The target was FlgN, a flagellar protein from Gammaproteobacteria. Its site was an extended helical surface on which aromatic and aliphatic side chains lay among amides and charged residues. Nothing here was measured: every structure and every effect on binding was predicted by computation.

Target sequence: MSKAIDRVRQLITGINQDVVSWEQMEQLLTEQNSNLIRRNNPAIHHNNEQQVQLLHTLRGRAELRVKLLHSLGLKANSDDLKRLASKLPDAASDALLAQWHRLERSVVRCKKLNDHNGRLLANQQLLIRRLLNTQEDFYQPAT

Starting minibinder, 66 residues: MIDFDDLLEEFDKIAEMIEEAEEDGDDDIVDELRIEALRGLLRMLNIMIKYAPRPYYSVEFPDDDD

Modelled complex:
């Protein structure tokens, strides 16, 4: 059995796991939005812990993915991934590309949610600071 | 370049401080620390979004999350 085949299988498994993980992140970010609006601080705490655990997992998987691609002689870009997919049997290629599209949509949604929650937090903190003290501007919200 | 490991280490330190503040009953400090942890989390996720899924992802994001 070729080591290249094993590396391709690991790559496909990692993509499938990423789809699950990023969709879990979508759920956490949606809950974060609600927790911020409701100012439910214990729920914010629990959500923070869940997100950091998932980020740790995602980072480790991303590092492994780069190593797998480099070991296959690929430069870890979308063109080389599409080229790899085109060399797979049709069913495997179709499944891989479907999961790739699903992953991309999930990541885009996570970006939008994260940006929205960041702006929401910044606006809440700016308003609170104005109500308590208007003489100094110690916080510059990230937007 | 913001280092993801530095942000993660800071998050863990804040989590320990939250536990101590909770034991002390300092609700205002707990709330402040939870917000600081959340700020770090937003930055860590933005780093992960930009760099972790690159081989599967071709849509451009704004570079700026401030």
């Amino acid at each position: 059995m070729s080591k290249a085949i094993d590396r391709v299988r690991q790559l496909i498994t990692g993509i499938n796991q990423d789809v699950v993980s990023w969709e879990q992140m979508e759920q956490l970010l949606t809950e974060q939005n609600s927790n911020l609006i409701r100012r439910n601080n214990p729920a914010i705490h629990h959500n923070n812990e869940q997100q950091v655990q998932l980020l740790h997992t995602l980072r480790g998987r991303a590092e492994l993915r780069v190593k797998l691609l480099h070991s296959l002689g690929l430069k870890a870009n979308s063109d080389d991934l599409k080229r790899l997919a085109s060399k797979l049997p049709d069913a495997a290629s179709d499944a891989l590309l479907a999961q790739w599209h699903r992953l991309e949509r999930s990541v885009v949604r996570c970006k939008k949610l994260n940006d929205h929650n960041g702006r929401l937090l910044a606006n809440q903190q700016l308003l609170i600071r104005r109500l308590l003290n208007t003489q100094e501007d110690f916080y510059q919200p990230a937007t | 370049m913001i280092d993801f490991d530095d942000l993660l280490e800071e998050f863990d330190k804040i989590a320990e401080m939250i536990e101590e503040a909770e034991e002390d009953g300092d609700d205002d400090i707990v709330d402040e620390l939870r917000i600081e942890a959340l700020r770090g989390l937003l930055r860590m996720l933005n780093i992960m979004i930009k760099y972790a899924p690159r081989p599967y992802y071709s849509v451009e994001f704004p570079d700026d999350d401030d």

The binder's second helix supplied much of the starting interface, from D31 beside target N41 to M48 and I49 against target W22. Helix 1 lay along target V52 and R59, while helix 3 reached target W100 and E104. Each round mutated the baseline, the best design up to that point, and was compared with it.

Round 1 introduced L45Y and I49V in helix 2, and predicted affinity decreased sharply. Binder L45 had sat among target W22, M25, L29 and N114, and binder I49 against target W22, V107, C110 and K111. The variant could not be placed reliably. Tyrosine may have been too bulky, or valine too short, but the two effects were not separated.

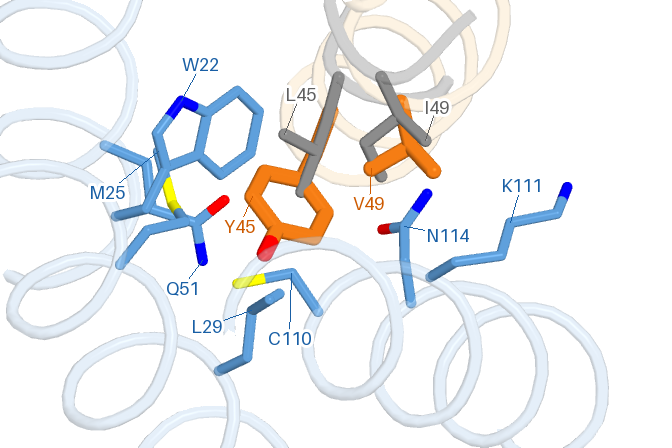
L45Y and I49V are overlaid on the earlier pose near target W22, M25, L29 and C110, with old side chains in gray, new ones in orange and target residues in blue. The close-ups each come from a single predicted structure, whose polar contacts are dashed; a bond that most other predictions lack is treated as absent in the text.

Round 2 paired M48A in helix 2 with P55G in helix 3 and was predicted to bind worse. The methionine had lain against target W22, L55, L58 and R59, whereas alanine only grazed W22 and L55. Glycine traded proline's contact with target A76 for a faint one with E104. Binder Y56 also lost target R65 and L81, and binder Y57 lost target V107, so the flexible glycine may have loosened helix 3.

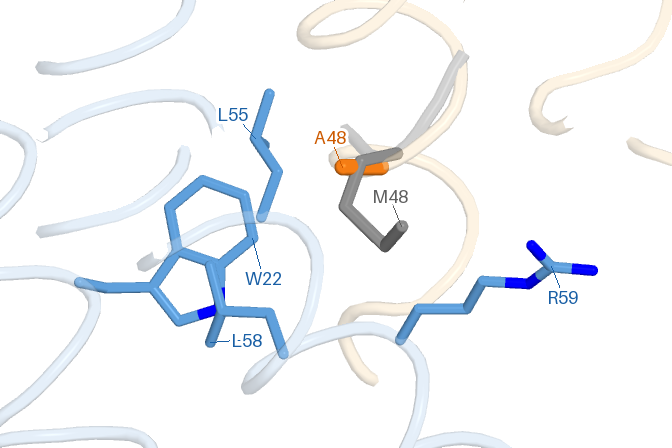
M48A is shown with target W22, L55, L58 and R59.

In round 3, D31N and R34P in helix 2 left predicted binding about the same. Position 31 still hydrogen-bonded to target N41, now through backbone. Proline gave up arginine's contact with target N41, kept H45 and added a backbone hydrogen bond to N48. The binder shifted, with gains and losses elsewhere that may have cancelled, and neither mutation was kept.

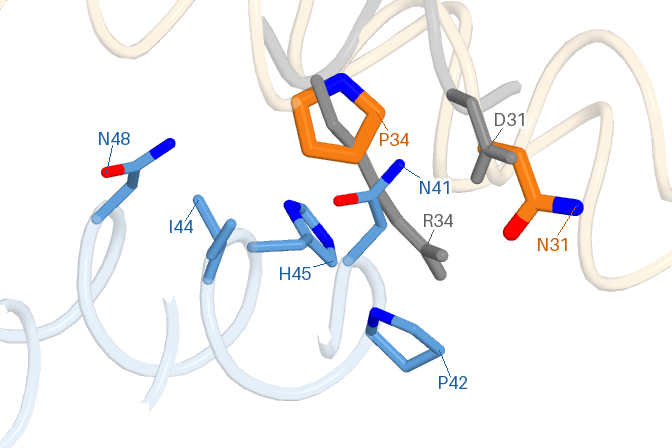
R34P and D31N appear beside target N41, H45 and N48.

D5N and D31S, in round 4, were predicted to impair binding. In helix 1, the salt bridge from binder D5 to target R59 became a hydrogen bond, while serine 31 preserved the bond to target N41. Losing the charge pair was a plausible cause, although binder F11 and R34 also shed contacts and binder D64 came near the like-charged target D115.

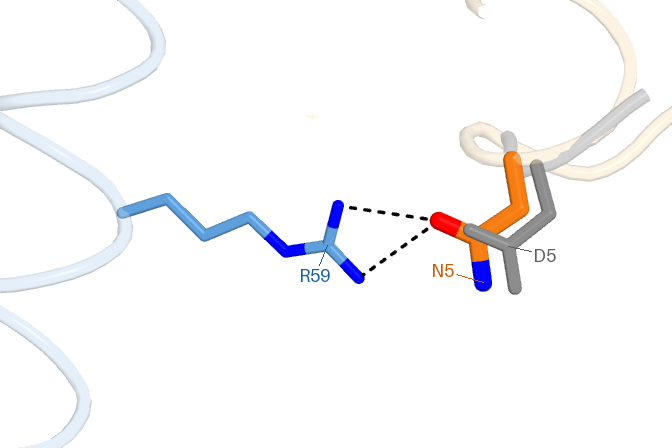
D5N is shown with target R59, the old binder laid onto the new pose.

Round 5 combined L45V with M48A and outperformed the baseline in silico. Valine 45 left target W22, M25 and L29, kept N114 and gained L55, while alanine 48 rested against target W22 alone. The binder shifted, bringing its A52 onto target V107 and giving up some contacts, including the hydrogen bond from its D31 to target N41. Since M48A had also been in the losing pair of round 2, its effect may have depended on its partner: shrinking both neighbours on one helical face perhaps let the helix settle differently. Both mutations entered the baseline.

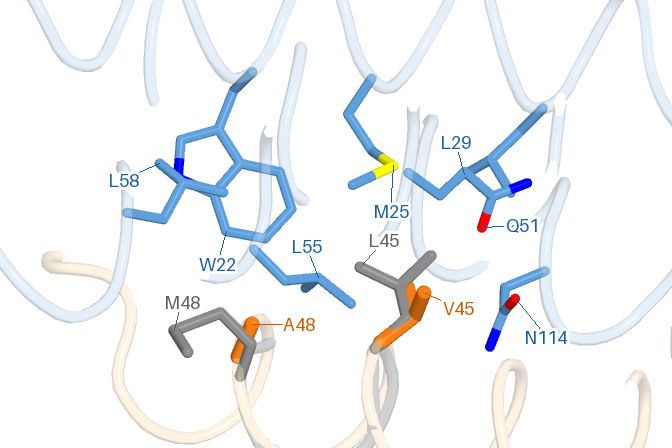
L45V and M48A are drawn among target W22, M25, L29, L55 and N114.

With L42M and P55D in round 6, predicted affinity increased. Methionine 42 retained leucine's backbone hydrogen bond to target N114 and its contact with G118, and also lay against target N114, N117 and L121. Its long, flexible chain probably suited the space over the glycine. Binder P55, by then against target W100 and E104, became an aspartate that hydrogen-bonded to target S78, though close to the negative E104. Either mutation could have supplied the gain, and both were carried forward.

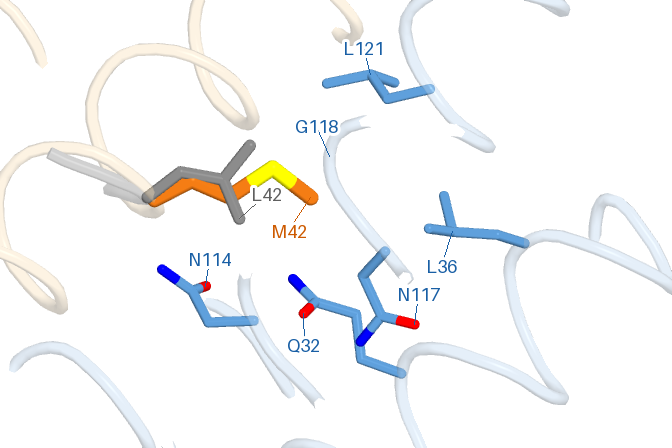
L42M is shown with target N114, N117, G118 and L121.

Round 7 tried A15V and Y56V, which were predicted to be tolerated, leaving the baseline in place. Position 15 in helix 1 made no lasting target contact with either side chain. Binder Y56 had no stable contact in this baseline, and valine's new contact with target E104 brought no evident benefit.

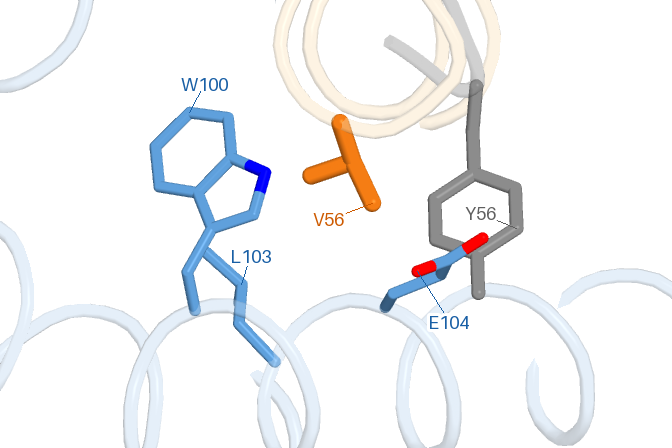
Y56V appears near target W100, L103 and E104, with the old binder laid onto the new pose.

Round 8 put A52S together with Y56V and was predicted to bind far worse. Binder A52, in the loop after helix 2, had touched target W22 and V107; serine kept only W22, and valine 56 merely brushed target R65. The binder moved, losing contacts as far away as target I44 and L132. Because Y56V had been tolerated in round 7, serine was the likelier cause, perhaps because a hydroxyl is costly to bury among nonpolar groups.

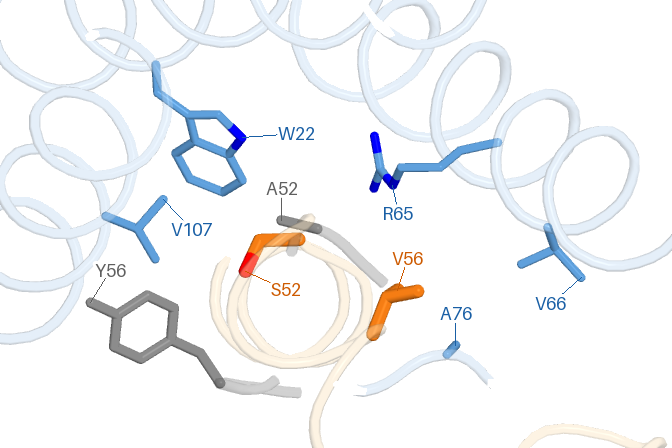
Y56V and A52S are shown near target W22, R65 and V107, with the old binder laid onto the new pose.

D28S and P53I made little difference to predicted affinity in round 9 and were not retained. Serine lost aspartate's contact with target L132, and loop position 53 moved from target W100 and L103 to V107. Binder D55 gained a salt bridge to target R65, but binder Y51 lost its backbone hydrogen bond there, in what looked like an even exchange overall.

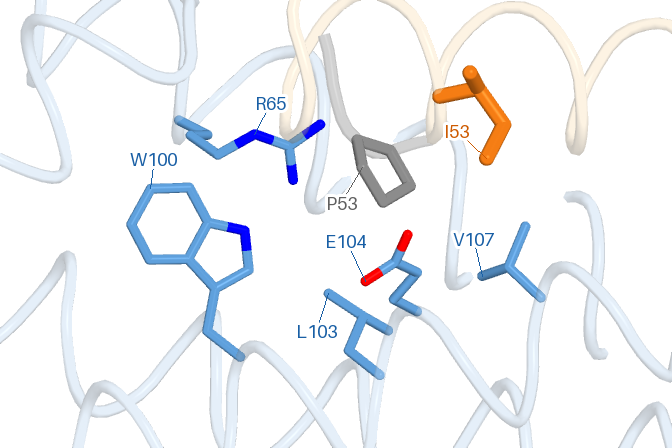
P53I is drawn with target R65, W100, L103 and V107.

Round 10 lengthened two acids, D5E and D31E, and was neutral in silico, so the baseline stood. Glutamate 5 kept the salt bridge to target R59, and glutamate 31 firmed up a marginal contact with target I128. Taken with round 4, this suggested that charge mattered more than length at position 5.

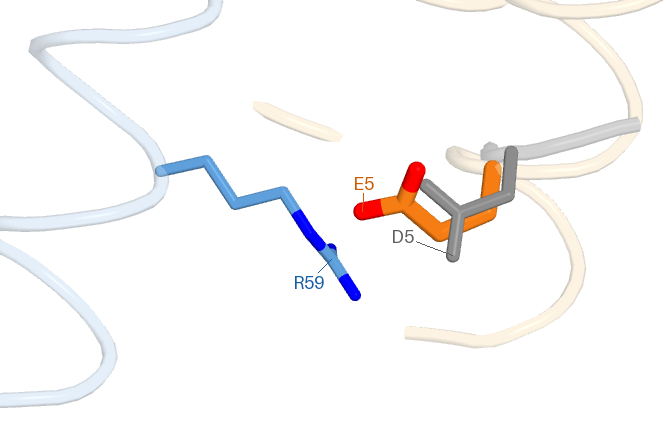
D5E is shown beside target R59.

In round 11, R39Y and Y56K were predicted to bind about as well as the baseline and were set aside. Tyrosine 39 in helix 2 preserved arginine's hydrogen bond to target Q125 and added contact with L121. Position 56 stayed free of lasting contacts, consistent with its tolerance of different side chains.

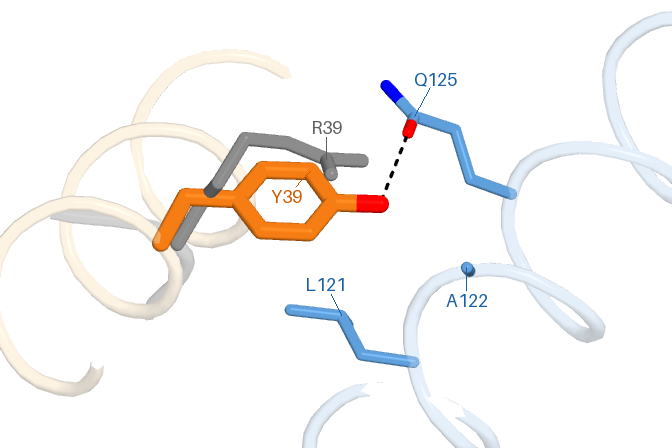
R39Y appears with target L121, A122 and Q125.

R39K and F61L followed in round 12, with no appreciable change in predicted binding or any change of baseline. Lysine also hydrogen-bonded to target Q125, suggesting that several donors could serve. In the binder's tail, leucine 61 only skimmed target K111, against which phenylalanine had rested.

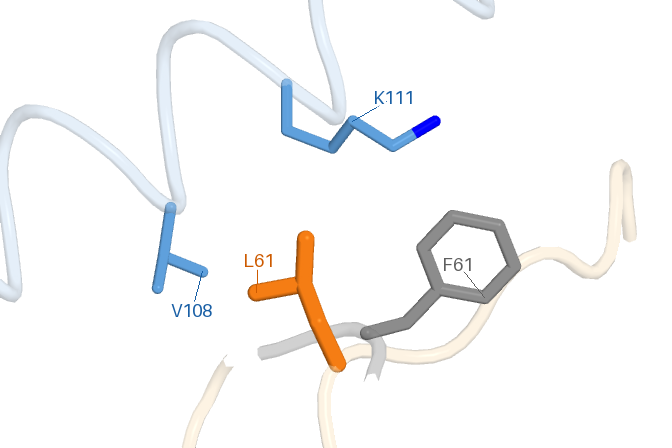
F61L is shown near target V108 and K111.

Round 13 brought D28E and P62T, which were predicted to be tolerated but were not adopted. Glutamate 28 made only glancing contact with target L132 and Q135, where aspartate had lain against L132. Threonine 62 lost proline's faint touch on target K111. Both positions seemed peripheral.

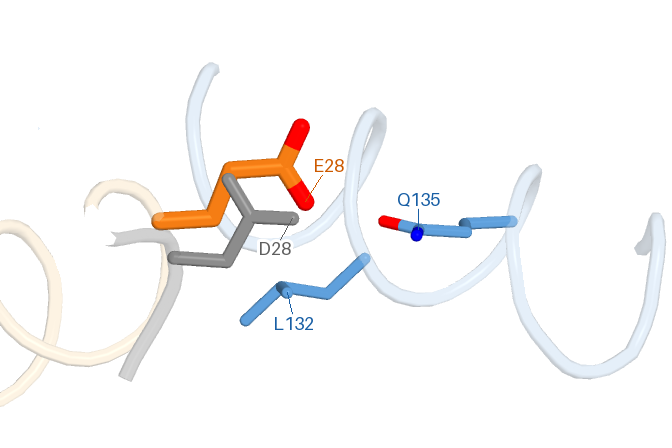
D28E is drawn with target L132 and Q135.

Round 14 made F4R and F11L in helix 1, a pair predicted to be severely damaging. Binder F4 had covered target L55 and R59, and binder F11 had covered target V52. No dependable binding geometry emerged for the variant. An arginine near target R59 could have been repelled, and both aromatic surfaces were gone, but neither mutation was tested alone.

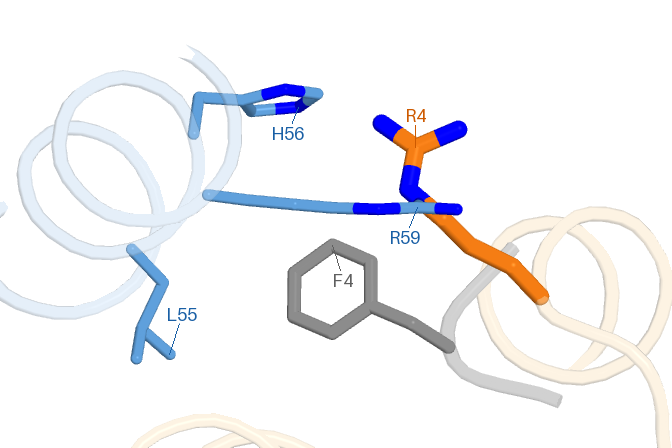
F4R is overlaid on the earlier pose beside target L55, H56 and R59.

After F61Y and P62E in round 15, predicted affinity held steady, and the baseline remained. Neither new side chain maintained its predecessor's contact with target K111, and binder D28 lost target L132. As in rounds 12 and 13, these contacts appeared dispensable.

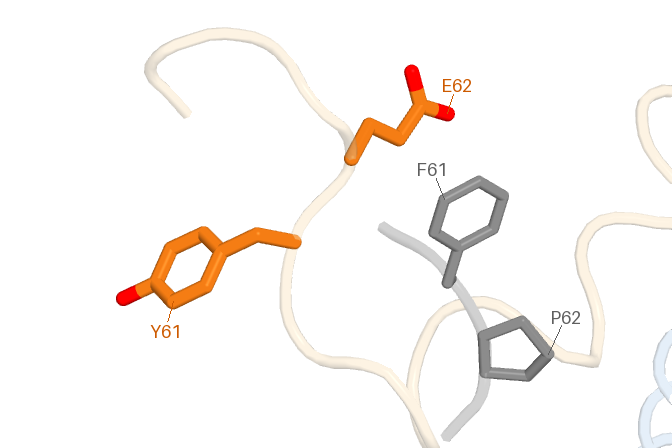
F61Y and P62E are shown with the old binder laid onto the new pose and no target residue close enough to draw.

L8R and A52I, in round 16, performed on a par with the baseline in silico and were not kept. Arginine 8 lay against target V52, which leucine had only brushed. Isoleucine 52 kept target V107 and exchanged W22 for W100 and L103, while binder Y51 gained contacts and binder P53 and F61 lost some. Room for a larger nonpolar residue supported the inference that serine's problem had been polarity.

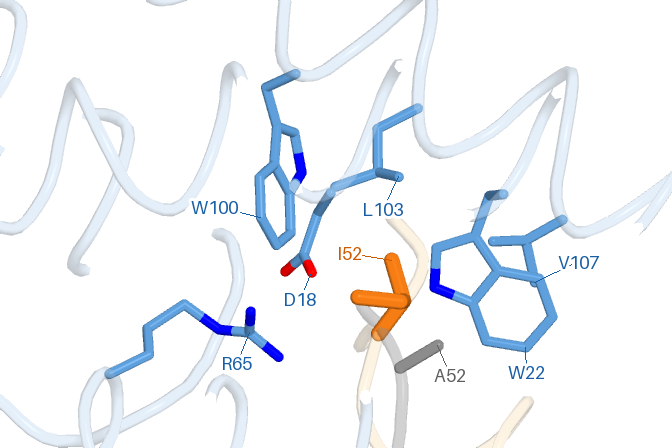
A52I appears among target W22, W100, L103 and V107.

Round 17 introduced L41K and D63K and underperformed the baseline in silico. Lysine 41 kept leucine's contacts with target N48 and Q51, added V52, and hydrogen-bonded to target Q51 and N114. Position 63 had no lasting contact before or after. Other contacts came and went, including loss of the bond from binder R39 to target Q125, without clearly explaining the decline. Burying lysine's charge may have cost more than its hydrogen bonds returned.

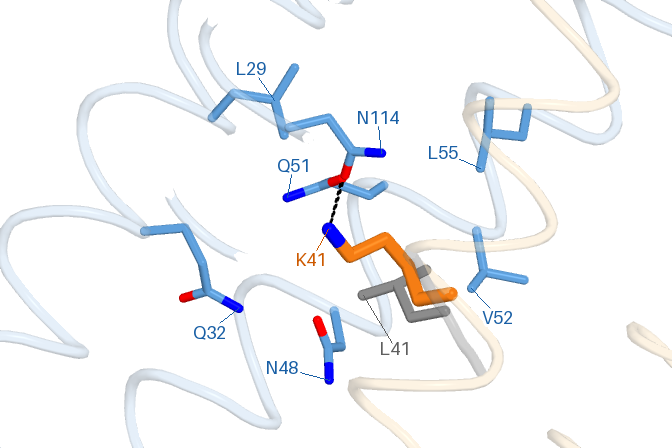
L41K is shown with target N48, Q51, V52 and N114.

The best design was the one from round 6, carrying L42M, L45V, M48A and P55D. It was predicted to bind far better than the starting design, with a confidently modelled interface.

Final sequence: MIDFDDLLEEFDKIAEMIEEAEEDGDDDIVDELRIEALRGLMRMVNIAIKYAPRDYYSVEFPDDDD

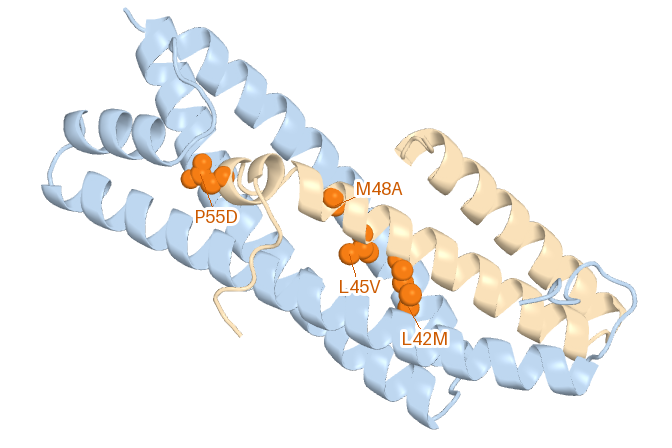
The whole final complex is shown with the target in pale blue, the binder in pale orange and the side chains that differ from the start as orange spheres.

The predictions favored a largely nonpolar face on binder helix 2. Binder I35 and L38 met target L121, methionine 42 spanned target N114 to L121, and binder I49 lay between target W22, V107, C110 and K111. Small side chains at binder 45 and 48 were favored as a pair, and methionine 42 together with an aspartate at 55 that reached target S78. Loop position 52 appeared to need a nonpolar residue, with alanine and isoleucine both accepted. On helix 1, the predictions supported keeping F4 and F11 over target L55 and V52, and an acid of either length at 5 opposite target R59.

They disfavored serine at binder 52 and, within the pairs tested, tyrosine at 45 with a shortened 49, glycine at 55 with alanine at 48, lysine at 41, a neutral amide at 5, and replacement of both helix 1 phenylalanines. Binder positions 28, 39, 56, 61 and 62 accepted varied side chains without a predicted gain in affinity.